# Fitting a nanobody to a Sphingomonas DUF4019 protein

Our target is a DUF4019 domain-containing protein from Sphingomonas: MFSNLIVAVSALVVADPSNVAVEAAAGEWVALVDQQKWADSWSEAGALFRSQITSVQWAAAVQPVRTPLGVVHSRKLQKVTPTKSLPGAPDGDYRIVEFRTAFANKADAFETVILAREASGWAVNGYFVR

Our starting nanobody is: QVQLQESGGGLVQAGGSLRLSCAASGTFFEIPLIGWYRQAPGKERELVAGIILFVGKNYADSVKGRFTISRDNAKNTVYLQMNSLKPEDTAVYYCAVLVEYLDDDNTIEDYWGQGTQVTVSS

The predicted pose of the binder on its target:
Amino acid sequence: MFSNLIVAVSALVVADPSNVAVEAAAGEWVALVDQQKWADSWSEAGALFRSQITSVQWAAAVQPVRTPLGVVHSRKLQKVTPTKSLPGAPDGDYRIVEFRTAFANKADAFETVILAREASGWAVNGYFVR
Amino acid sequence: QVQLQESGGGLVQAGGSLRLSCAASGTFFEIPLIGWYRQAPGKERELVAGIILFVGKNYADSVKGRFTISRDNAKNTVYLQMNSLKPEDTAVYYCAVLVEYLDDDNTIEDYWGQGTQVTVSS
């Protein structure tokens, strides 16, 4: 199994520079949400995100979604989907990052993080959990 | 699969109003991303208005204050209220949605409508 394609598939996901940066940006951002750092998660989000909602409004929106779920037990990258045509956003360069996540109060949840390419790197433009 | 039914287009005089509707039918869990786009002859497609779940609404600068996007979750229908229409608003208008399915893989798919013509005469 050392030369197993399953290991290569995981390494290919990690080894792809675009996917590595994308997963890192998504993971670093959701970690702020995990820590209930709502204001920080807003300030680290993308320009479109920050233009649509104030920091206070974002905290009011995300807190009732995340706080009832409790602490994160595990989070696993499931899929990264590139697209130039993202409903609700101008045409551009996007990544839809999907995690399968176990929370203390919801053992089988899915998180979706929408990233947009900006001059400074990949920035969050959306987040949903179910 | 999801089907989108757009309606409400037509011919209107400058200064008039139209309300576009986009009804989504089919089996799905949620529609977190919604947009209205337009494309005039010889021009690139542009976002007119969008909704990103939990984040909010956004509008092209050219329509701010005149157009309003809204949704009716009970009917799975998205609206574009277009007021103070100008000849420059003449285009085919498309709705687009990103849907989430309630299945073991958390399937996510996007759907684009066929378009509805809006013509604003001077």

Let's look at the site, numbering each chain sequentially rather than by an antibody scheme. The target's S85–D91 loop lies against the nanobody's framework, where binder Y37 hydrogen-bonds to its backbone. CDR2 reaches target helix residues such as F49, Q52 and V65, while CDR1 and CDR3 meet the strands around target F128 and R130.

Every structure here is predicted, and every verdict on binding is computed from those structures rather than measured. Each candidate is made from the best design so far, the working design, and replaces it only by doing better.

## G35W, L98R and D104L

We begin with three swaps together. Binder G35 grazes target P87 and G88, binder L98 grazes target P87 and I96, and binder D104 grazes target R100 and F110. Grafting these swaps onto the starting design is predicted to loosen its grip greatly. No reliable pose emerges. Bulk or charge beside the target loop may be responsible, but we cannot single out one swap.

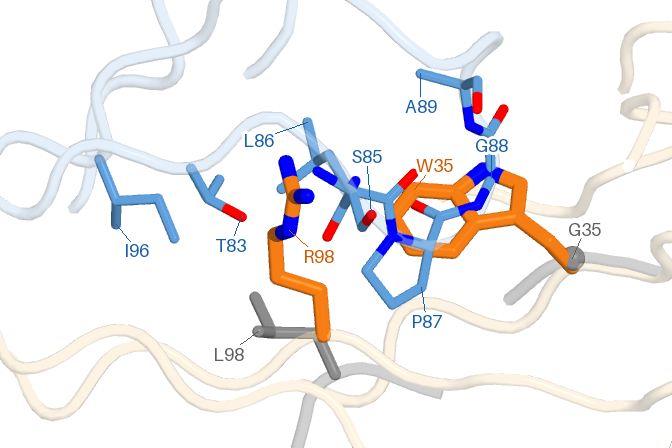
L98R and G35W, laid onto the earlier pose, with old side chains gray, new ones orange, and target residues including P87, G88 and I96 blue. The close-ups each come from a single predicted structure, whose polar contacts are dashed; the text counts only contacts that most of the models share.

## I34D

In CDR1, I34 only brushes target P87 and G88. I34D seems to diminish predicted affinity sharply. Aspartate brushes the same residues, while binder F54 and W112 lose their packing against the target. This position usually points into a nanobody's core, so a buried charge is a plausible cause.

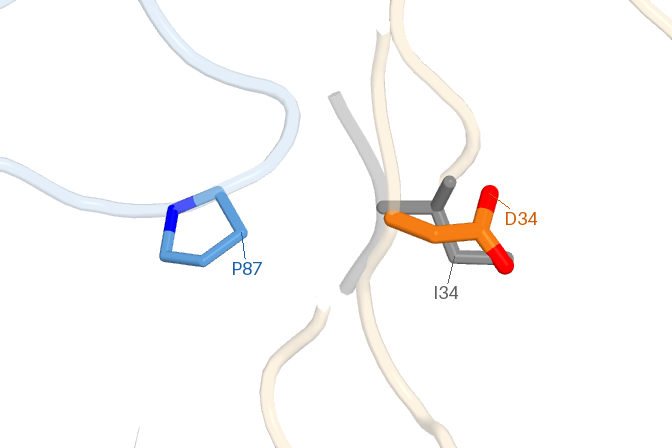
I34D, with target P87.

## E100W

In CDR3, E100 rests against target F128. Carrying E100W, the nanobody is expected to be a far weaker binder than the working design. Tryptophan keeps that contact and adds target R130, but binder N58 slips off target L48, and binder W112 off target S85. Perhaps the large ring shifts the wider fit.

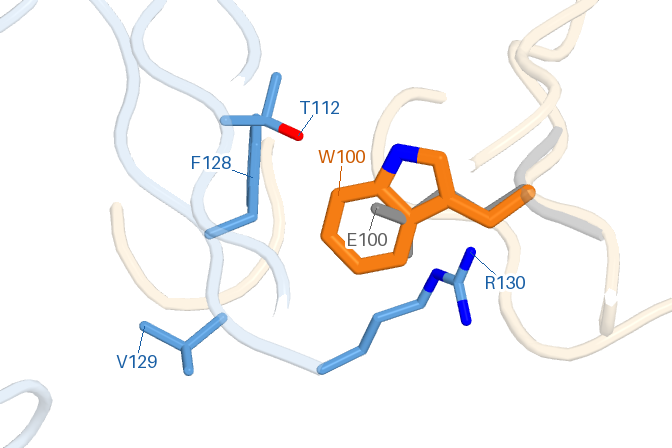
E100W, with target T112, F128, V129 and R130.

## D103S

Further along CDR3, D103 lightly touches target F110 and R130. After D103S, predicted affinity is about level with the working design, so we keep aspartate. Serine makes no lasting contact, suggesting that this side chain matters little.

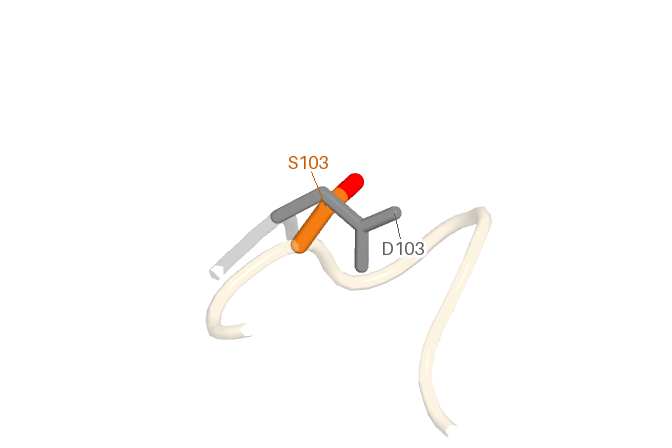
D103S, with no target residue near enough to draw.

## I51Y

In CDR2, I51 makes only glancing contact with target G88. Grafting I51Y onto the working design greatly loosens its modelled grip. Tyrosine adds no contact of its own, and binder R45 loses its hydrogen bond to target S85, among other losses. The bigger side chain may disturb the nanobody's internal packing.

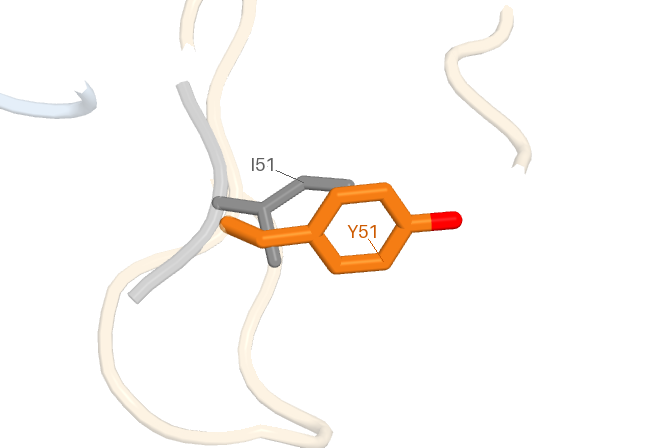
I51Y, with no target residue close enough to show.

## E100Q

We return to binder E100, lying against target F128. E100Q seems to enhance predicted affinity, and this candidate becomes the working design. Glutamine packs against both target F128 and R130. Tryptophan reaches them too, so that alone cannot explain the gain. The likely advantage is that glutamine, about the size of glutamate, gets there without costing contacts elsewhere.

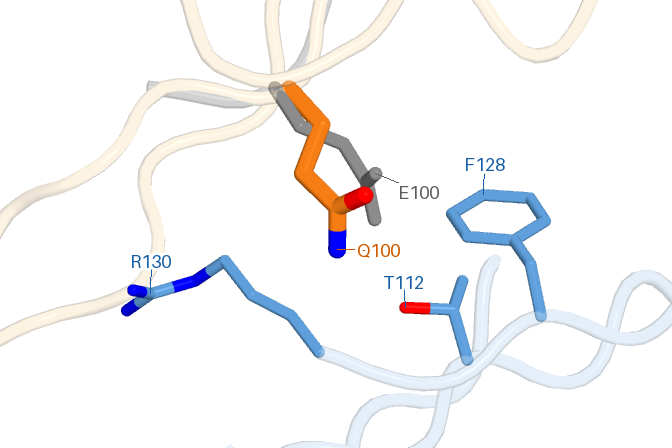
E100Q, with target T112, F128 and R130.

## L33N, K57T and D110S

In CDR1, L33 leans on target L86 and P87. In CDR2, K57 skims target Q52, and in CDR3, D110 sits against target P87. Carrying these swaps, the nanobody is predicted to be a stronger binder, and all three join E100Q in the working design.

Binder N33 now hydrogen-bonds to the backbone of target P87, while binder T57 and S110 touch what their predecessors did. Binder L98 also settles against target P87, and binder I108 against target F128, though binder V55 leaves target I53. An amide pairing with exposed loop backbone is an attractive explanation, but the swaps arrive together and must share the credit.

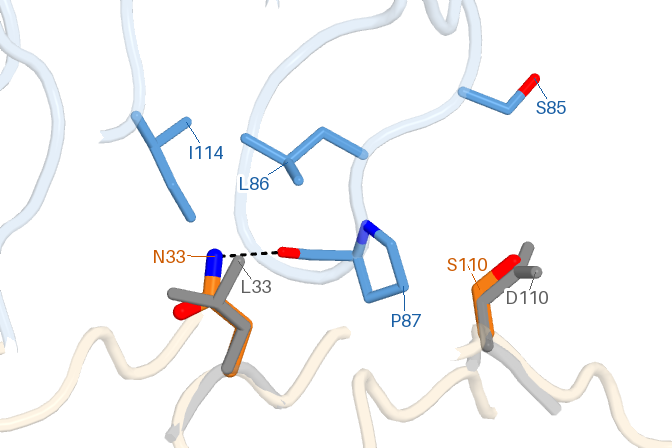
L33N and D110S, with target S85, L86, P87 and I114.

## N106S

In CDR3, N106 packs against target F110 and hydrogen-bonds to target R130. After N106S, we see a large loss in computed affinity. Serine merely grazes target E98 and R130. It is probably too short to supply either of asparagine's interactions.

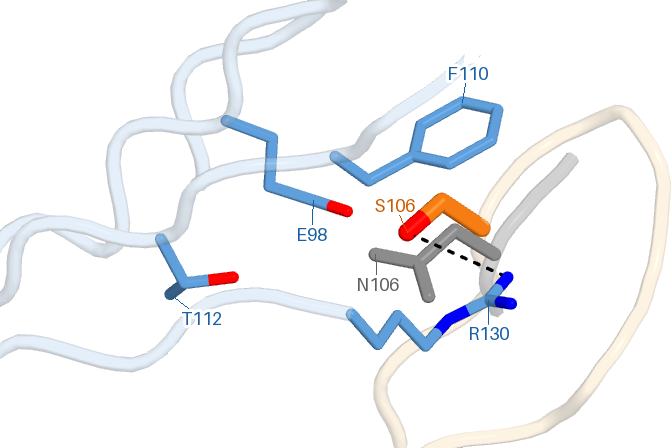
N106S, with target E98, F110, T112 and R130.

## D105E

Next door, binder D105 brushes target Q78, E98 and F110. Grafting D105E onto the working design leaves its predicted grip essentially unchanged, so aspartate stays. The new residue makes a backbone hydrogen bond with target Q78, which apparently adds little.

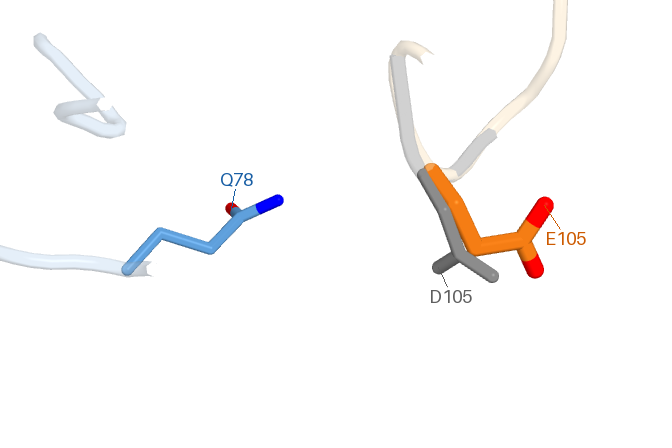
D105E, with target Q78.

## G50A

In CDR2, G50 just reaches target G88. G50A seems to diminish modelled affinity. Alanine does pack against that target glycine, but binder V55 loses target F49, and binder N58 loses both its packing with target L48 and its hydrogen bond to target Q52. Even a methyl group may nudge CDR2 out of place.

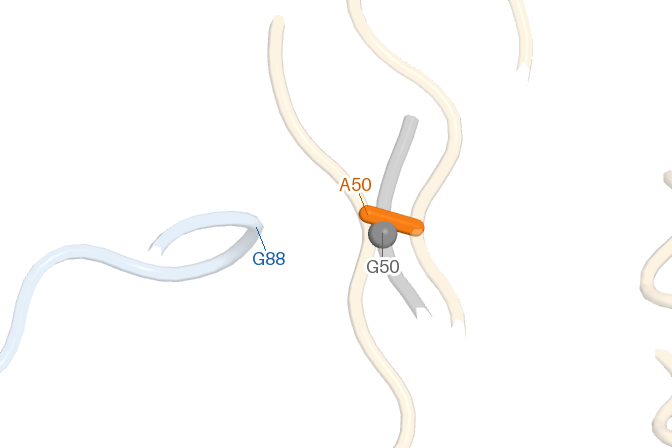
G50A, with target G88.

## G50E

We stay with binder G50 and its faint contact with target G88. Carrying G50E, the nanobody is predicted to be a far weaker binder. There is no trustworthy pose to inspect. Taken with alanine, the result suggests a space too tight for a side chain, especially a long, charged one.

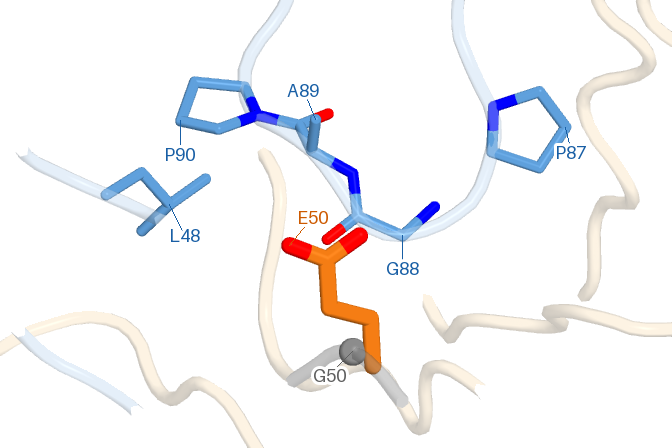
G50E, laid onto the earlier pose, with target L48 and P87 through P90.

## I108L

In CDR3, I108 lies across target E98, T112 and F128. After I108L, we expect roughly the same affinity as the working design, and isoleucine stays. Leucine gives up target T112 but holds the other contacts, so a similar hydrophobic shape appears sufficient.

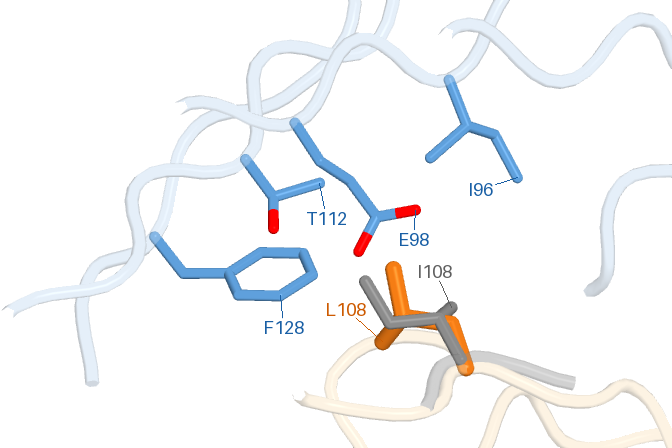
I108L, with target I96, E98, T112 and F128.

## T57N, A96I and L102T

Binder T57 skims target Q52. In CDR3, A96 rests on target P87 and L102 on target R130. Grafting these swaps onto the working design loosens its computed grip. Binder N57 and I96 keep the same partners, binder T102 trades packing for a backbone hydrogen bond with target R130, and binder F54 loses target F128. Crowding at the proline or lost packing could contribute, but we cannot separate the effects.

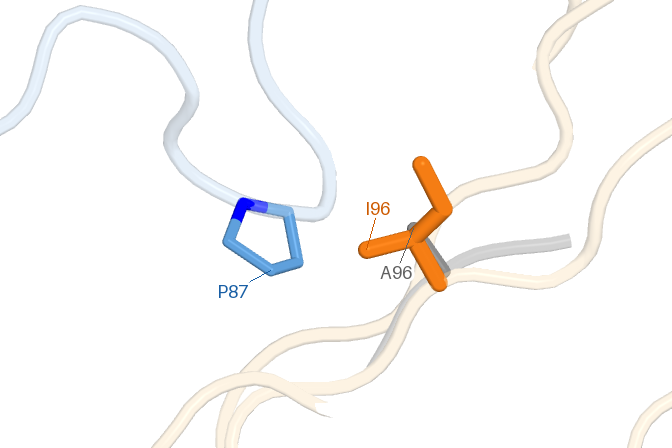
A96I, with target P87.

## L98F, Y101A and L102M

All three sit in CDR3, where L98 presses on target P87, Y101 grazes target R130, and L102 packs against that arginine. Together, the swaps seem to diminish predicted affinity severely. No dependable pose results. Phenylalanine may crowd the target loop, though either companion swap could also be responsible.

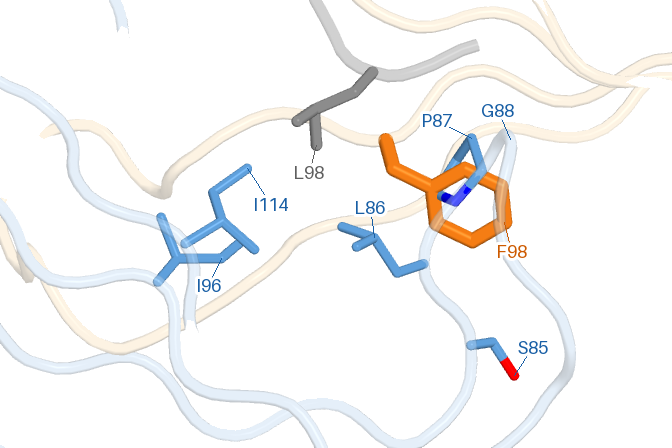
L98F, laid onto the earlier pose, with target S85 through G88, I96 and I114.

## I34S

Back in CDR1, I34 still brushes target P87 and G88. Carrying I34S, the nanobody is expected to bind about as well as the working design, so we keep isoleucine. Serine makes the same light contacts. Its tolerance suggests that aspartate's problem here is charge, more than smaller size.

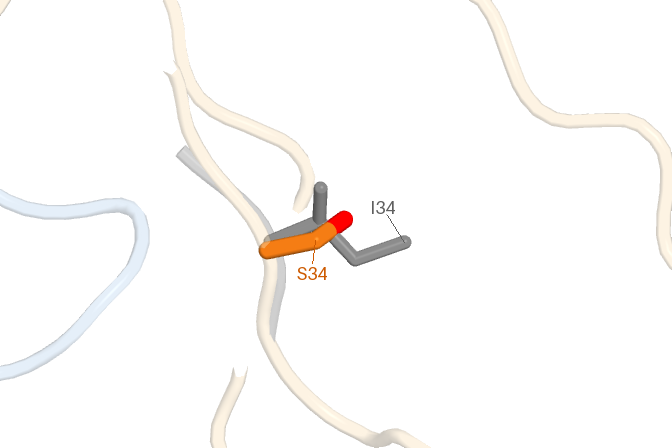
I34S, with no target residue within drawing range.

## The design with L33N, K57T, E100Q and D110S

Our best design has a confidently modelled interface and is predicted to bind far better than the start: QVQLQESGGGLVQAGGSLRLSCAASGTFFEIPNIGWYRQAPGKERELVAGIILFVGTNYADSVKGRFTISRDNAKNTVYLQMNSLKPEDTAVYYCAVLVQYLDDDNTIESYWGQGTQVTVSS

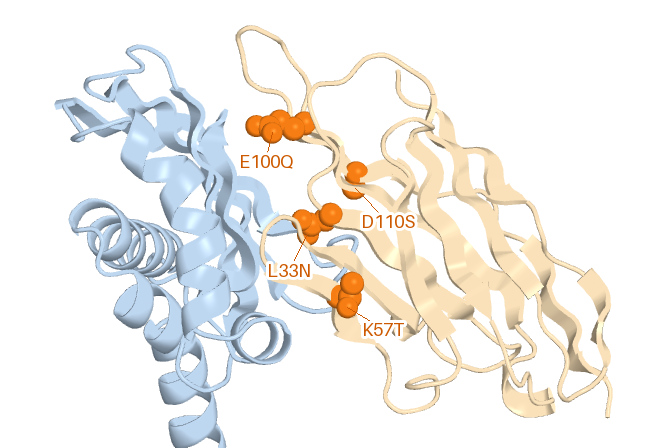
The whole final complex, target pale blue and binder pale orange, with the side chains changed by L33N, K57T, E100Q and D110S as orange spheres.

So what does this target want? At its S85–D91 loop, the predictions favor a close fit with polar partners. Binder Y37, N33 and N58 hydrogen-bond to the loop's backbone, and binder R45 forms a salt bridge with target D91. Binder L47 supports target G88 through P90, while binder A96, L98 and S110 cradle target P87.

On the helices, the favored design keeps hydrophobic binder F54 and V55 against target V65 and F49. On the strands, the predictions favor neutral amides at binder Q100 and N106 near target R130, with isoleucine or leucine at binder position 108. Binder F29, P32 and L102 add nonpolar packing around target F128 and R130.

In the binder, the predictions argue against enlarging G50, putting aspartate at 34, placing large aromatics at 51 or 100, and shortening N106. Less certainly, since those swaps come in groups, they discourage extra bulk at 35, 96 and 98. Above all, they favor new contacts that leave most of the existing fit intact.